# Mutations at the Interface of a Minibinder and a Bacterial SET Domain Protein

The target is a SET domain-containing protein from bacteria.

Target sequence: MVYSAFVSDKKQKETKKFQVKRASRGAGLGLYTIAPFKKESFVIEYIGPVITSTKADKKGGKYLFDINSRWTIDGTIRSNIARYINHSCRPNCEAKVRGKLVKIYARRNISAGEELNYDYGKEYFDEFIKPIGCKCDACIKNHAADTQ

Starting binder sequence: MTQEEARRRALRAIRRARREPVDFDELFDAYLAAEEAGLRDPRVLRRLYQLMVEAKAGEGDGQPPSLNRFKRARDYFRRAHGVDPRDVPVEEV

The two are predicted to dock like this:
Amino acid sequence: MVYSAFVSDKKQKETKKFQVKRASRGAGLGLYTIAPFKKESFVIEYIGPVITSTKADKKGGKYLFDINSRWTIDGTIRSNIARYINHSCRPNCEAKVRGKLVKIYARRNISAGEELNYDYGKEYFDEFIKPIGCKCDACIKNHAADTQ
Amino acid sequence: MTQEEARRRALRAIRRARREPVDFDELFDAYLAAEEAGLRDPRVLRRLYQLMVEAKAGEGDGQPPSLNRFKRARDYFRRAHGVDPRDVPVEEV
């Protein structure tokens, strides 16, 4: 049985290390950690079937994670709670592509109760986030301080 | 699917988007159908691209970075018209 991501999935759901709840800045849902994480430690995997990008294009869905131009993770399965991780311009996590897996690591020490986030990338940011205004904590603090 | 069928599908989605939000998947599927049918109408394609961007932005946070479908749409527009659709003004259709 070739089933590696789905086995991890069940364990992540059952550990209750994370909590999905409404983000305080009105950005919809976010993923929060119950446990602390040390800098550089593994936090969570973005899980789902790995399919060709052509198949993903026809399948659709909002939780498609591009690995590269050929491969996409279909993260639609309910136990992929990593799908709730929001963007930040000063993130506490980093998503790393390892082969066809997407693993998320802590960029710094993370306290219990923090919202997890990673940088979605400049191209994504410029196209979809910047035009409607970024609501990550770093951008809200910077805009309030700058008043520009 | 014929070019006329792809055009009608695209125009239905565009008309509906005037009244209510339309899902990104429906908009991209209309664009993909246009590509597969060889429909090259720049006004229709540009309007669909604008709506795709608006729909993706309107989905809010909690999305993985997914650019492949936008890159495909931009690549087709460039093959058809020699320019990036983001550099073409949006027109009524």

Everything below, structures and binding outcomes alike, is computed by a model rather than measured, so each result is a prediction about binding and not a proof of it.

## The third helix and the loop that follows

What happens when the binder's lysine 56 is mutated to arginine? Lys56 sits on the binder's third helix, where its side chain rests against the target's Phe128. Both residues are long and positively charged, so the mutation mostly changes the shape of the charged end.

Computed binding goes down. Arg56 still lies against Phe128, and the binder's Ser66 even gains contact with the target's Leu64. The contacts therefore don't explain the loss. Lys56 stays in the working design.

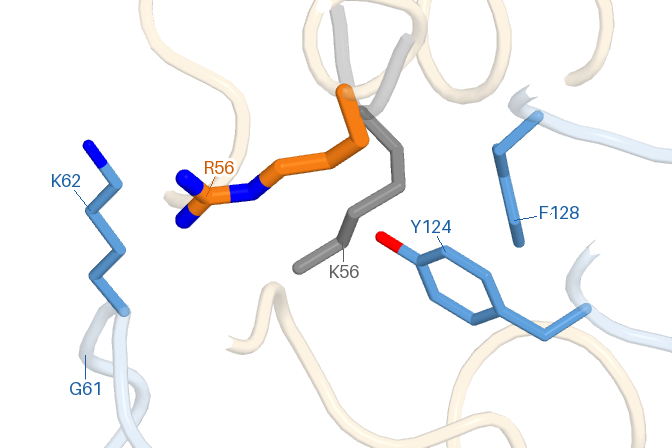
Lysine 56 to arginine, with the old side chain in gray, the new one in orange, and the target's Gly61, Lys62, Tyr124 and Phe128 in blue. Here and below, any dashes link polar atoms that lie close in one sampled model; the text goes by what most predictions agree on, which may be fewer bonds.

Can the greasy contacts beside Phe128 take more polarity? This design combines leucine 67 to aspartate with phenylalanine 70 to tyrosine. The binder's Leu67, in the loop, nestles against the target's Glu123, Tyr124 and Phe128, while its backbone hydrogen-bonds to the target's Asp66. The binder's Phe70, on the fourth helix, also leans on Phe128.

The pair is predicted to diminish binding greatly, and the model can't place the altered interface with confidence, so no new contacts can be read. A likely reason is that aspartate puts a negative charge where an oily side chain sat, close to the acidic Glu123. The two mutations were made together, so the share of each is unknown. Neither is kept.

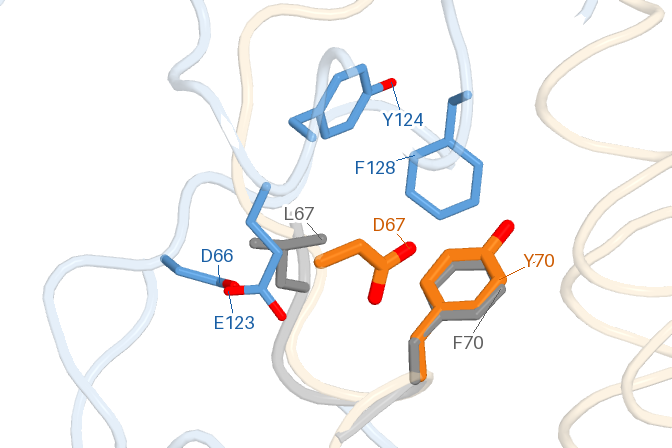
Leucine 67 to aspartate and phenylalanine 70 to tyrosine, laid onto the earlier design's pose, with the target's Asp66, Glu123, Tyr124 and Phe128.

Does the loop need its proline at position 64? The mutation is proline 64 to alanine. Pro64 of the binder touches the target's Tyr46, Tyr63, Leu64 and Phe65, so a smaller side chain has contact to lose.

The alanine design is expected to be a stronger binder. Ala64 gives up Tyr46 but keeps the other three neighbors, and its backbone now hydrogen-bonds with the backbone of the target's Lys62. Nearby, the binder's Gln63 gains a hydrogen bond to Tyr124. Perhaps losing the rigid proline ring lets the loop settle more closely. Ala64 joins the working design.

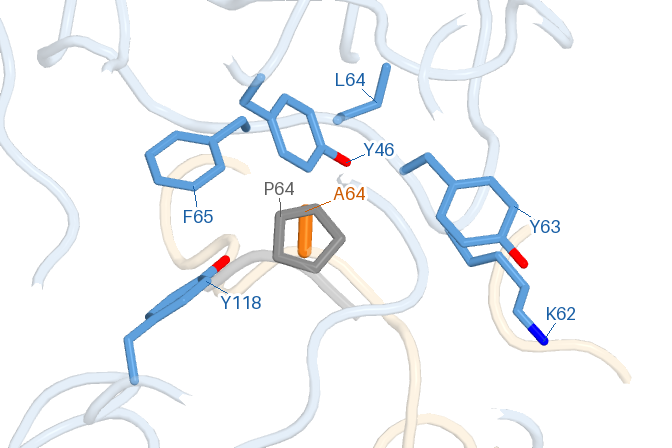
Proline 64 to alanine, with the target's Tyr46, Lys62, Tyr63, Leu64, Phe65 and Tyr118.

## The second helix and its charged surroundings

What if two of the binder's acidic residues are replaced at once, glutamate 36 by arginine and aspartate 61 by leucine? Glu36, on the second helix, is only loosely in contact with the target's Lys58. Asp61, in the loop, forms a salt bridge with the target's Arg25 and also touches Asn86.

This design comes out far behind in the prediction. Arg36 brings a positive charge near the positive Lys58, and Leu61 keeps Asn86 but can't make the salt bridge. Ala64 also loses its backbone bond with Lys62 and its contact with Leu64, though it regains Tyr46, and the binder's Tyr49 gains a hydrogen bond to Glu127. Unfavorable charge changes probably contribute, but the design doesn't show which mutation matters more. Both are dropped.

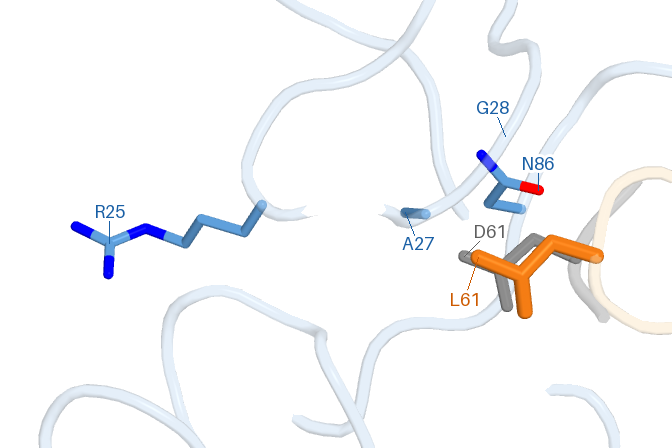
Aspartate 61 to leucine, with the target's Arg25, Ala27, Gly28 and Asn86.

Could a polar ring replace the leucine that lies along Lys58? Here the mutation is leucine 32 to histidine, on the binder's second helix. Leu32 rests against Lys58 of the target, an oily contact with a residue that also has a long carbon chain.

Computed binding goes down. His32 has only a marginal contact with Lys58. Elsewhere the binder gains contacts to the target's Glu127: a hydrogen bond from Tyr49, packing by Val53 and a salt bridge from Arg74. These evidently don't make up the difference, and the weakened contact at Lys58 is a plausible cause. Leu32 remains.

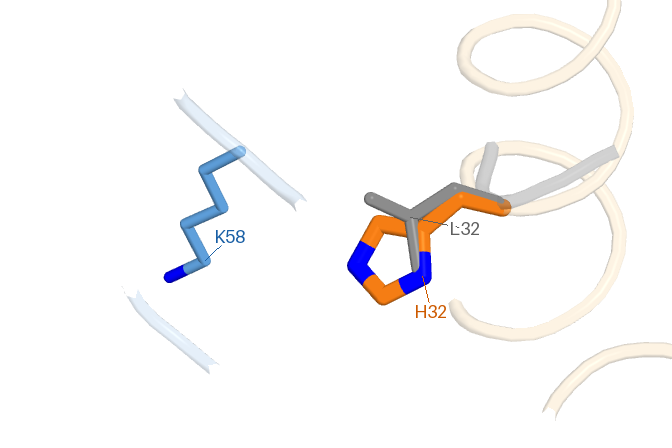
Leucine 32 to histidine, with the target's Lys58.

## The loop among the target's aromatic rings

Would another aromatic ring do well among aromatic neighbors? The mutation is proline 65 to phenylalanine. The binder's Pro65 sits in the loop against four rings of the target: Phe65, Tyr118, Tyr120 and Tyr124.

Phenylalanine is predicted to diminish binding by a wide margin, and its position against the target is too uncertain to describe. It is much bulkier than proline, so the likely trouble is room: a site that suits a compact ring may not hold a larger one. Pro65 stays.

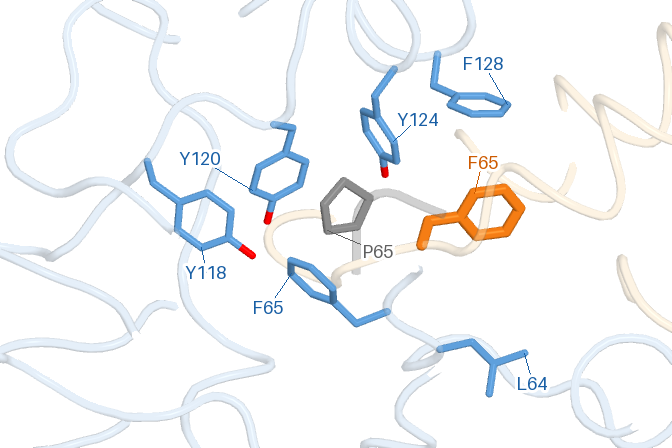
Proline 65 to phenylalanine, with the target's Leu64, Phe65, Tyr118, Tyr120, Tyr124 and Phe128.

How much do two polar groups on the binder's helices matter? This design changes aspartate 25 to methionine and tyrosine 49 to phenylalanine. Asp25, on the second helix, touches the target's Gly60, and its side chain hydrogen-bonds to the backbone of Gly61. Tyr49, on the third helix, has only a fleeting contact with Glu127.

The double mutant is expected to be a weaker binder. Met25 keeps its place against Gly60 but loses the hydrogen bond, and Phe49 has no lasting contact. The binder's Arg69 exchanges its bond to the Gly61 backbone for salt bridges with Asp57 and Asp66. Ala64 gains Tyr46 but loses its backbone bond with Lys62, and Leu67 loses Phe128. Methionine's inability to replace aspartate's hydrogen bond may be part of the cost, though the mutations aren't separated. The working design is unchanged.

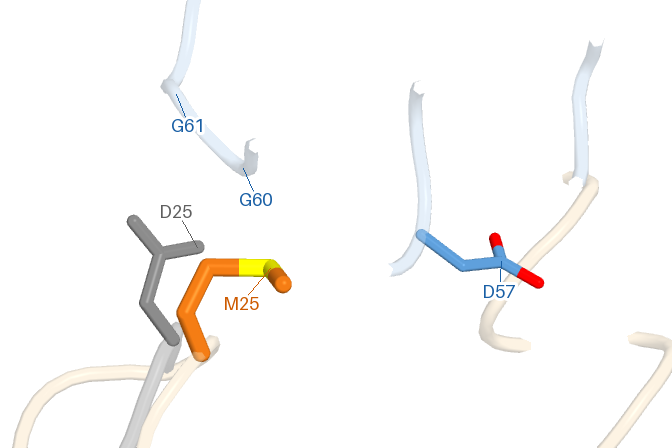
Aspartate 25 to methionine, with the target's Asp57, Gly60 and Gly61.

What does the small serine in the loop contribute? The mutation is serine 66 to phenylalanine. Ser66 of the binder hydrogen-bonds to the target's Asp66, a polar contact made by a very short side chain.

With phenylalanine, computed binding goes down sharply. Phe66 rests against the target's Leu64 and no longer bonds to Asp66. Ala64 loses its backbone bond with Lys62 and its contact with Leu64, while touching Tyr46. Tyr49 and Arg74 pick up polar contacts with Glu127. The likeliest reading is that a large, oily ring is a poor exchange for a small hydrogen-bonding group. Ser66 is retained.

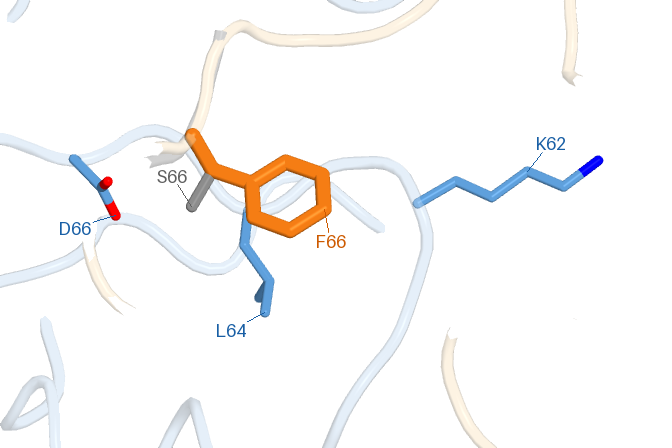
Serine 66 to phenylalanine, with the target's Lys62, Leu64 and Asp66.

If an oily side chain suits position 67, will a larger one serve as well? The mutation is leucine 67 to phenylalanine. The binder's Leu67 still fits against Glu123, Tyr124 and Phe128, with its backbone bonded to Asp66.

The larger residue comes out far behind in the prediction. Phe67 keeps the backbone bond and touches Glu123, Glu127 and Phe128, but it loses Tyr124, as does the neighboring Pro65. Tyr49 and Val53 gain contact with Glu127, and Ala64 with Tyr46. Oiliness alone is evidently not enough; leucine's smaller size probably fits this spot better. Leu67 stays.

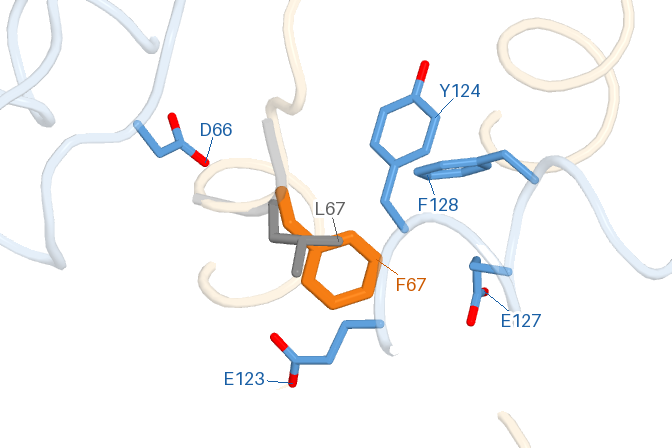
Leucine 67 to phenylalanine, with the target's Asp66, Glu123, Tyr124, Glu127 and Phe128.

Can serine 66 be exchanged for something polar yet charged? This time it becomes aspartate. The residue at stake is again the one whose side chain hydrogen-bonds to the target's Asp66.

Aspartate is predicted to diminish binding. It touches Leu64, but its negative charge now lies near the negative charge of the target's Asp66, and the serine's hydrogen bond is gone. Ala64 again loses its backbone bond with Lys62 and its contact with Leu64. New contacts from Tyr49 and Val53 to Glu127, and from Glu59 to Lys62, don't rescue the design. Repulsion between the two acids is a reasonable explanation. Serine is kept.

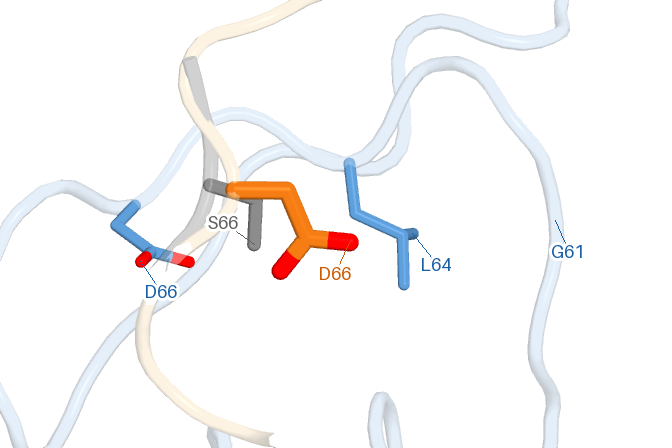
Serine 66 to aspartate, with the target's Gly61, Leu64 and Asp66.

## The loop entrance and the fourth helix

What if arginine returns at position 56, now alongside a longer acid at position 61? The mutations are lysine 56 to arginine and aspartate 61 to glutamate. In the working design Lys56 rests on Phe128, while Asp61 pairs with Arg25 and touches Asn86.

Together they are predicted to boost binding. Arg56 reaches both Tyr124 and Phe128. Glu61 keeps Asn86, though its salt bridge with Arg25 isn't seen in this model, and two other contacts disappear: Gln63 with Tyr124, and Pro65 with Tyr118. The contacts thus give a mixed account. Arginine 56 alone did worse in the starting design, before alanine 64 was present, so the gain can't be credited to it. Both mutations enter the working design.

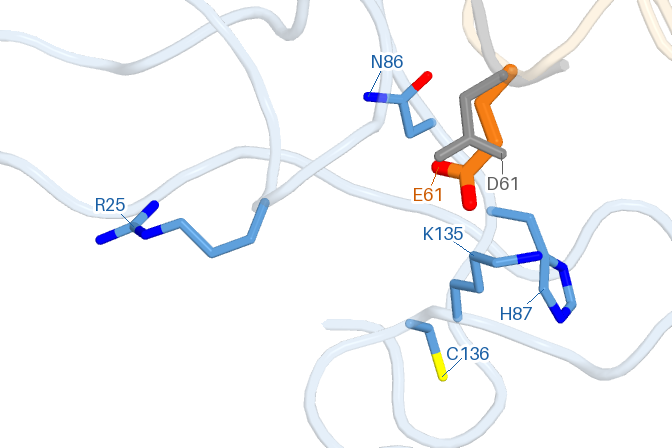
Aspartate 61 to glutamate, with the target's Arg25, Asn86, His87, Lys135 and Cys136.

Does the loop entrance benefit from being stiffer? The mutation is glycine 60 to proline. The binder's Gly60 has no lasting contact with the target, so any effect may come through the shape of the loop.

Computed binding goes down. Pro60 makes only a slight contact with the target's Gly28. Pro65 regains Tyr118 and Tyr49 bonds to Glu127, but Arg56 loses Tyr124. Glycine is the most flexible residue and proline among the most rigid, so the loop may need freedom here. Gly60 remains.

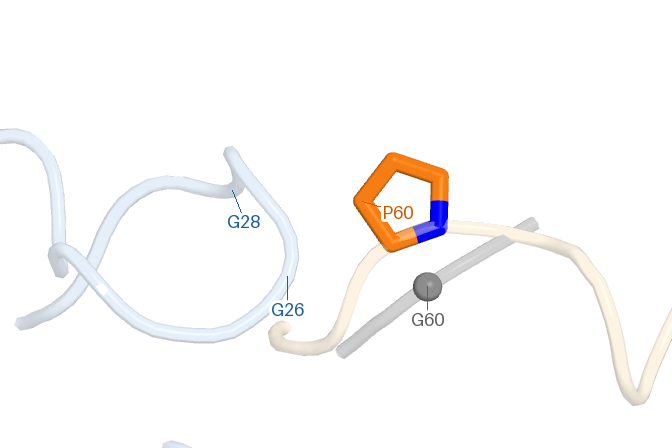
Glycine 60 to proline, with the target's Gly26 and Gly28.

Can one strong charge replace a cluster of hydrogen bonds? This design changes asparagine 68 to arginine and arginine 78 to glutamate, both on the binder's fourth helix. Asn68's side chain bonds to the target's Ser53, Asp66 and the backbone of Asn68, and its own backbone also bonds to Asp66. Arg78 touches nothing steadily.

The design is expected to be a weaker binder. Arg68 rests against Ser53 and forms a salt bridge with Asp57, but the asparagine's hydrogen bonds are gone. Glu78 is as detached as its predecessor. Losing several hydrogen bonds for one salt bridge is a likely cause, although a contribution from position 78 can't be excluded. Neither mutation is adopted.

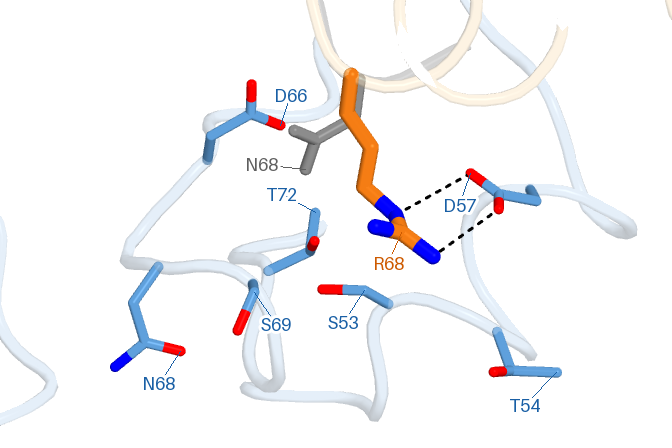
Asparagine 68 to arginine, with the target's Ser53, Thr54, Asp57, Asp66, Asn68, Ser69 and Thr72.

## The aromatic and acidic patch

What if the charge on the third helix moves from one position to another? The mutations are tyrosine 49 to arginine and arginine 56 to phenylalanine. Tyr49 lies at the edge of contact with the target's Glu127, while Arg56 rests against Tyr124 and Phe128.

The design comes out far behind in the prediction, without a reliable placement at the interface. Arginine near Glu127 and phenylalanine near aromatic rings both look plausible on paper, so simple chemistry doesn't explain the drop, and the pair leaves the blame undivided. The working design keeps Tyr49 and Arg56.

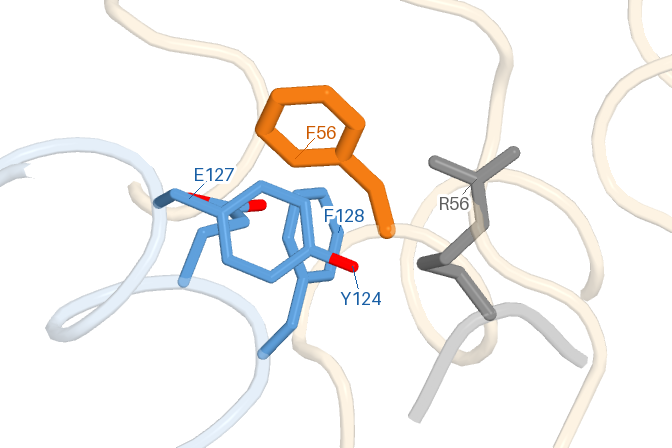
Arginine 56 to phenylalanine, laid onto the earlier design's pose, with the target's Tyr124, Glu127 and Phe128.

Is a small acid any better at position 65 than a large ring? Here proline 65 becomes aspartate while glutamate 61 becomes alanine. Pro65 touches the target's Phe65, Tyr120 and Tyr124; Glu61 touches Asn86.

The combination is predicted to diminish binding severely, and again the model finds no dependable arrangement. Aspartate would place a charge among aromatic rings in exchange for proline's oily surface, which may account for much of the loss. Alanine 61 could also contribute. Both are set aside.

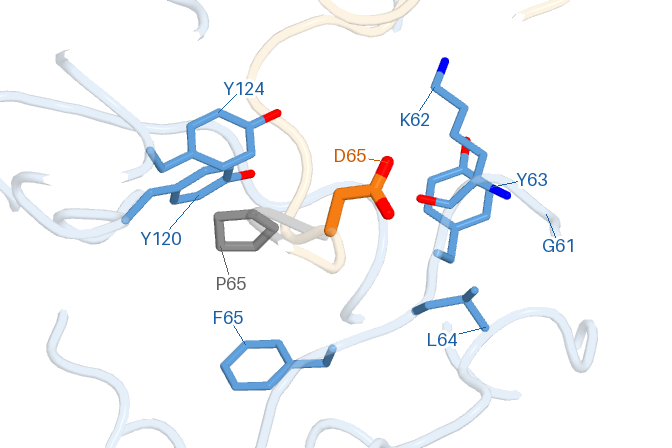
Proline 65 to aspartate, with the target's Gly61, Lys62, Tyr63, Leu64, Phe65, Tyr120 and Tyr124.

Does a loosely held lysine need its charge? The mutation is lysine 71 to asparagine, on the binder's fourth helix. Lys71 has only a slight contact with the target's Glu123.

Computed binding is essentially level. Asn71 has the same slight contact. Leu32 gains Lys58, while Arg56 loses Tyr124 and Leu67 loses Phe128. A side chain with so little hold on the target probably has little to lose. With no gain to justify the change, Lys71 stays in the working design.

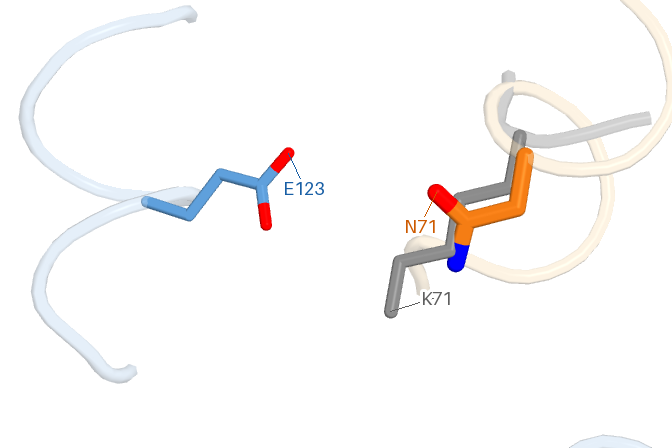
Lysine 71 to asparagine, with the target's Glu123.

## The second helix and the loop entrance again

What can replace an acid that faces another acid? The mutation is aspartate 29 to histidine. Asp29, on the binder's second helix, lies at the margin of contact with the target's Asp57.

Histidine is predicted to boost binding. Its side chain hydrogen-bonds to the backbone of both Asp57 and Lys58, where the aspartate had no firm contact. The gain plausibly comes from these bonds, together with removing a negative charge near Asp57. His29 joins the working design.

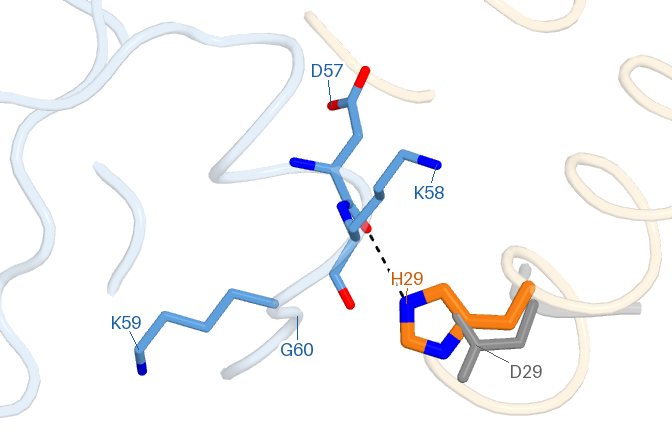
Aspartate 29 to histidine, with the target's Asp57, Lys58, Lys59 and Gly60.

With histidine 29 in place, does glycine 60 to proline fare differently? Gly60 of the binder now has a faint contact with the target's Ile132.

The proline design again comes out behind in the prediction. Pro60 has no lasting contact with the target. As before, lost flexibility is a sensible suspicion, and the faint contact given up seems a small matter beside it. Gly60 is kept.

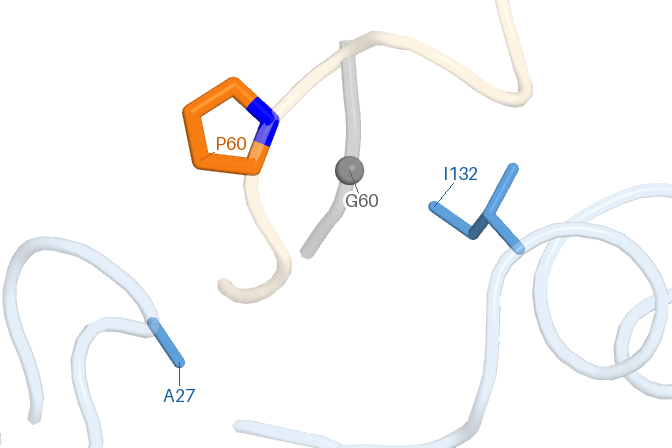
Glycine 60 to proline, with the target's Ala27 and Ile132.

The best design overall is therefore the one carrying arginine 56, glutamate 61, alanine 64 and histidine 29. It is predicted to bind far better than the starting design, with a confidently modelled interface in which Glu61 now does form a salt bridge with Arg25.

Final binder sequence: MTQEEARRRALRAIRRARREPVDFDELFHAYLAAEEAGLRDPRVLRRLYQLMVEARAGEGEGQAPSLNRFKRARDYFRRAHGVDPRDVPVEEV

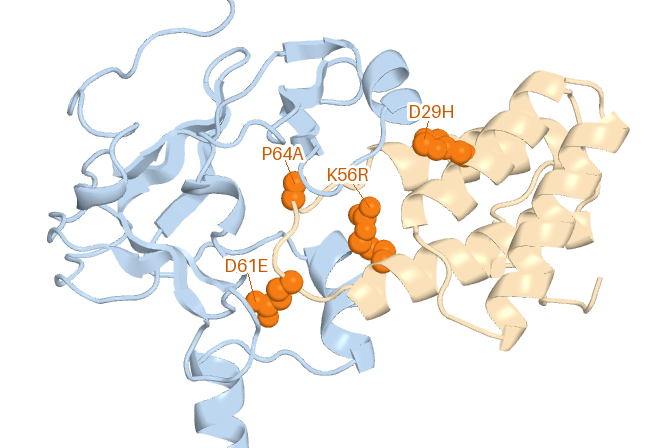
The whole final complex, with the target in pale blue, the binder in pale orange, and the side chains that differ from the start as orange spheres.

## What this target wants from a binder

The predictions favor a compact, closely fitted loop at the center. Position 64 does better with small alanine than with proline. Position 65 favors proline among the target's aromatic rings; phenylalanine fails there alone, and aspartate fails in a pair. Position 66 favors serine, small and able to hydrogen-bond to Asp66, over a bulky ring or a second acid. Position 67 favors leucine: phenylalanine is too much of a change, and aspartate does badly in combination. Position 60 favors glycine over proline in both settings tried.

Around this loop, the predictions favor hydrogen-bonding side chains that meet the target's backbone: histidine at 29 and, less certainly, aspartate at 25. Asparagine at 68 also looks worth keeping for its several hydrogen bonds, though its replacement was tested only in a pair. Leucine at 32 suits Lys58 better than histidine does. Arginine 56 and glutamate 61 work well together with alanine 64, but their separate merits remain open.

The target's acidic residues also draw positive charge. In the final model the binder's Arg72 pairs with Asp57, Arg74 with Glu123 and Arg86 with Glu127; none of these was mutated, so their importance is inferred from contacts alone. The changes to avoid are extra bulk in the tight loop, acids near Asp66 and, more tentatively, positive charge near Lys58.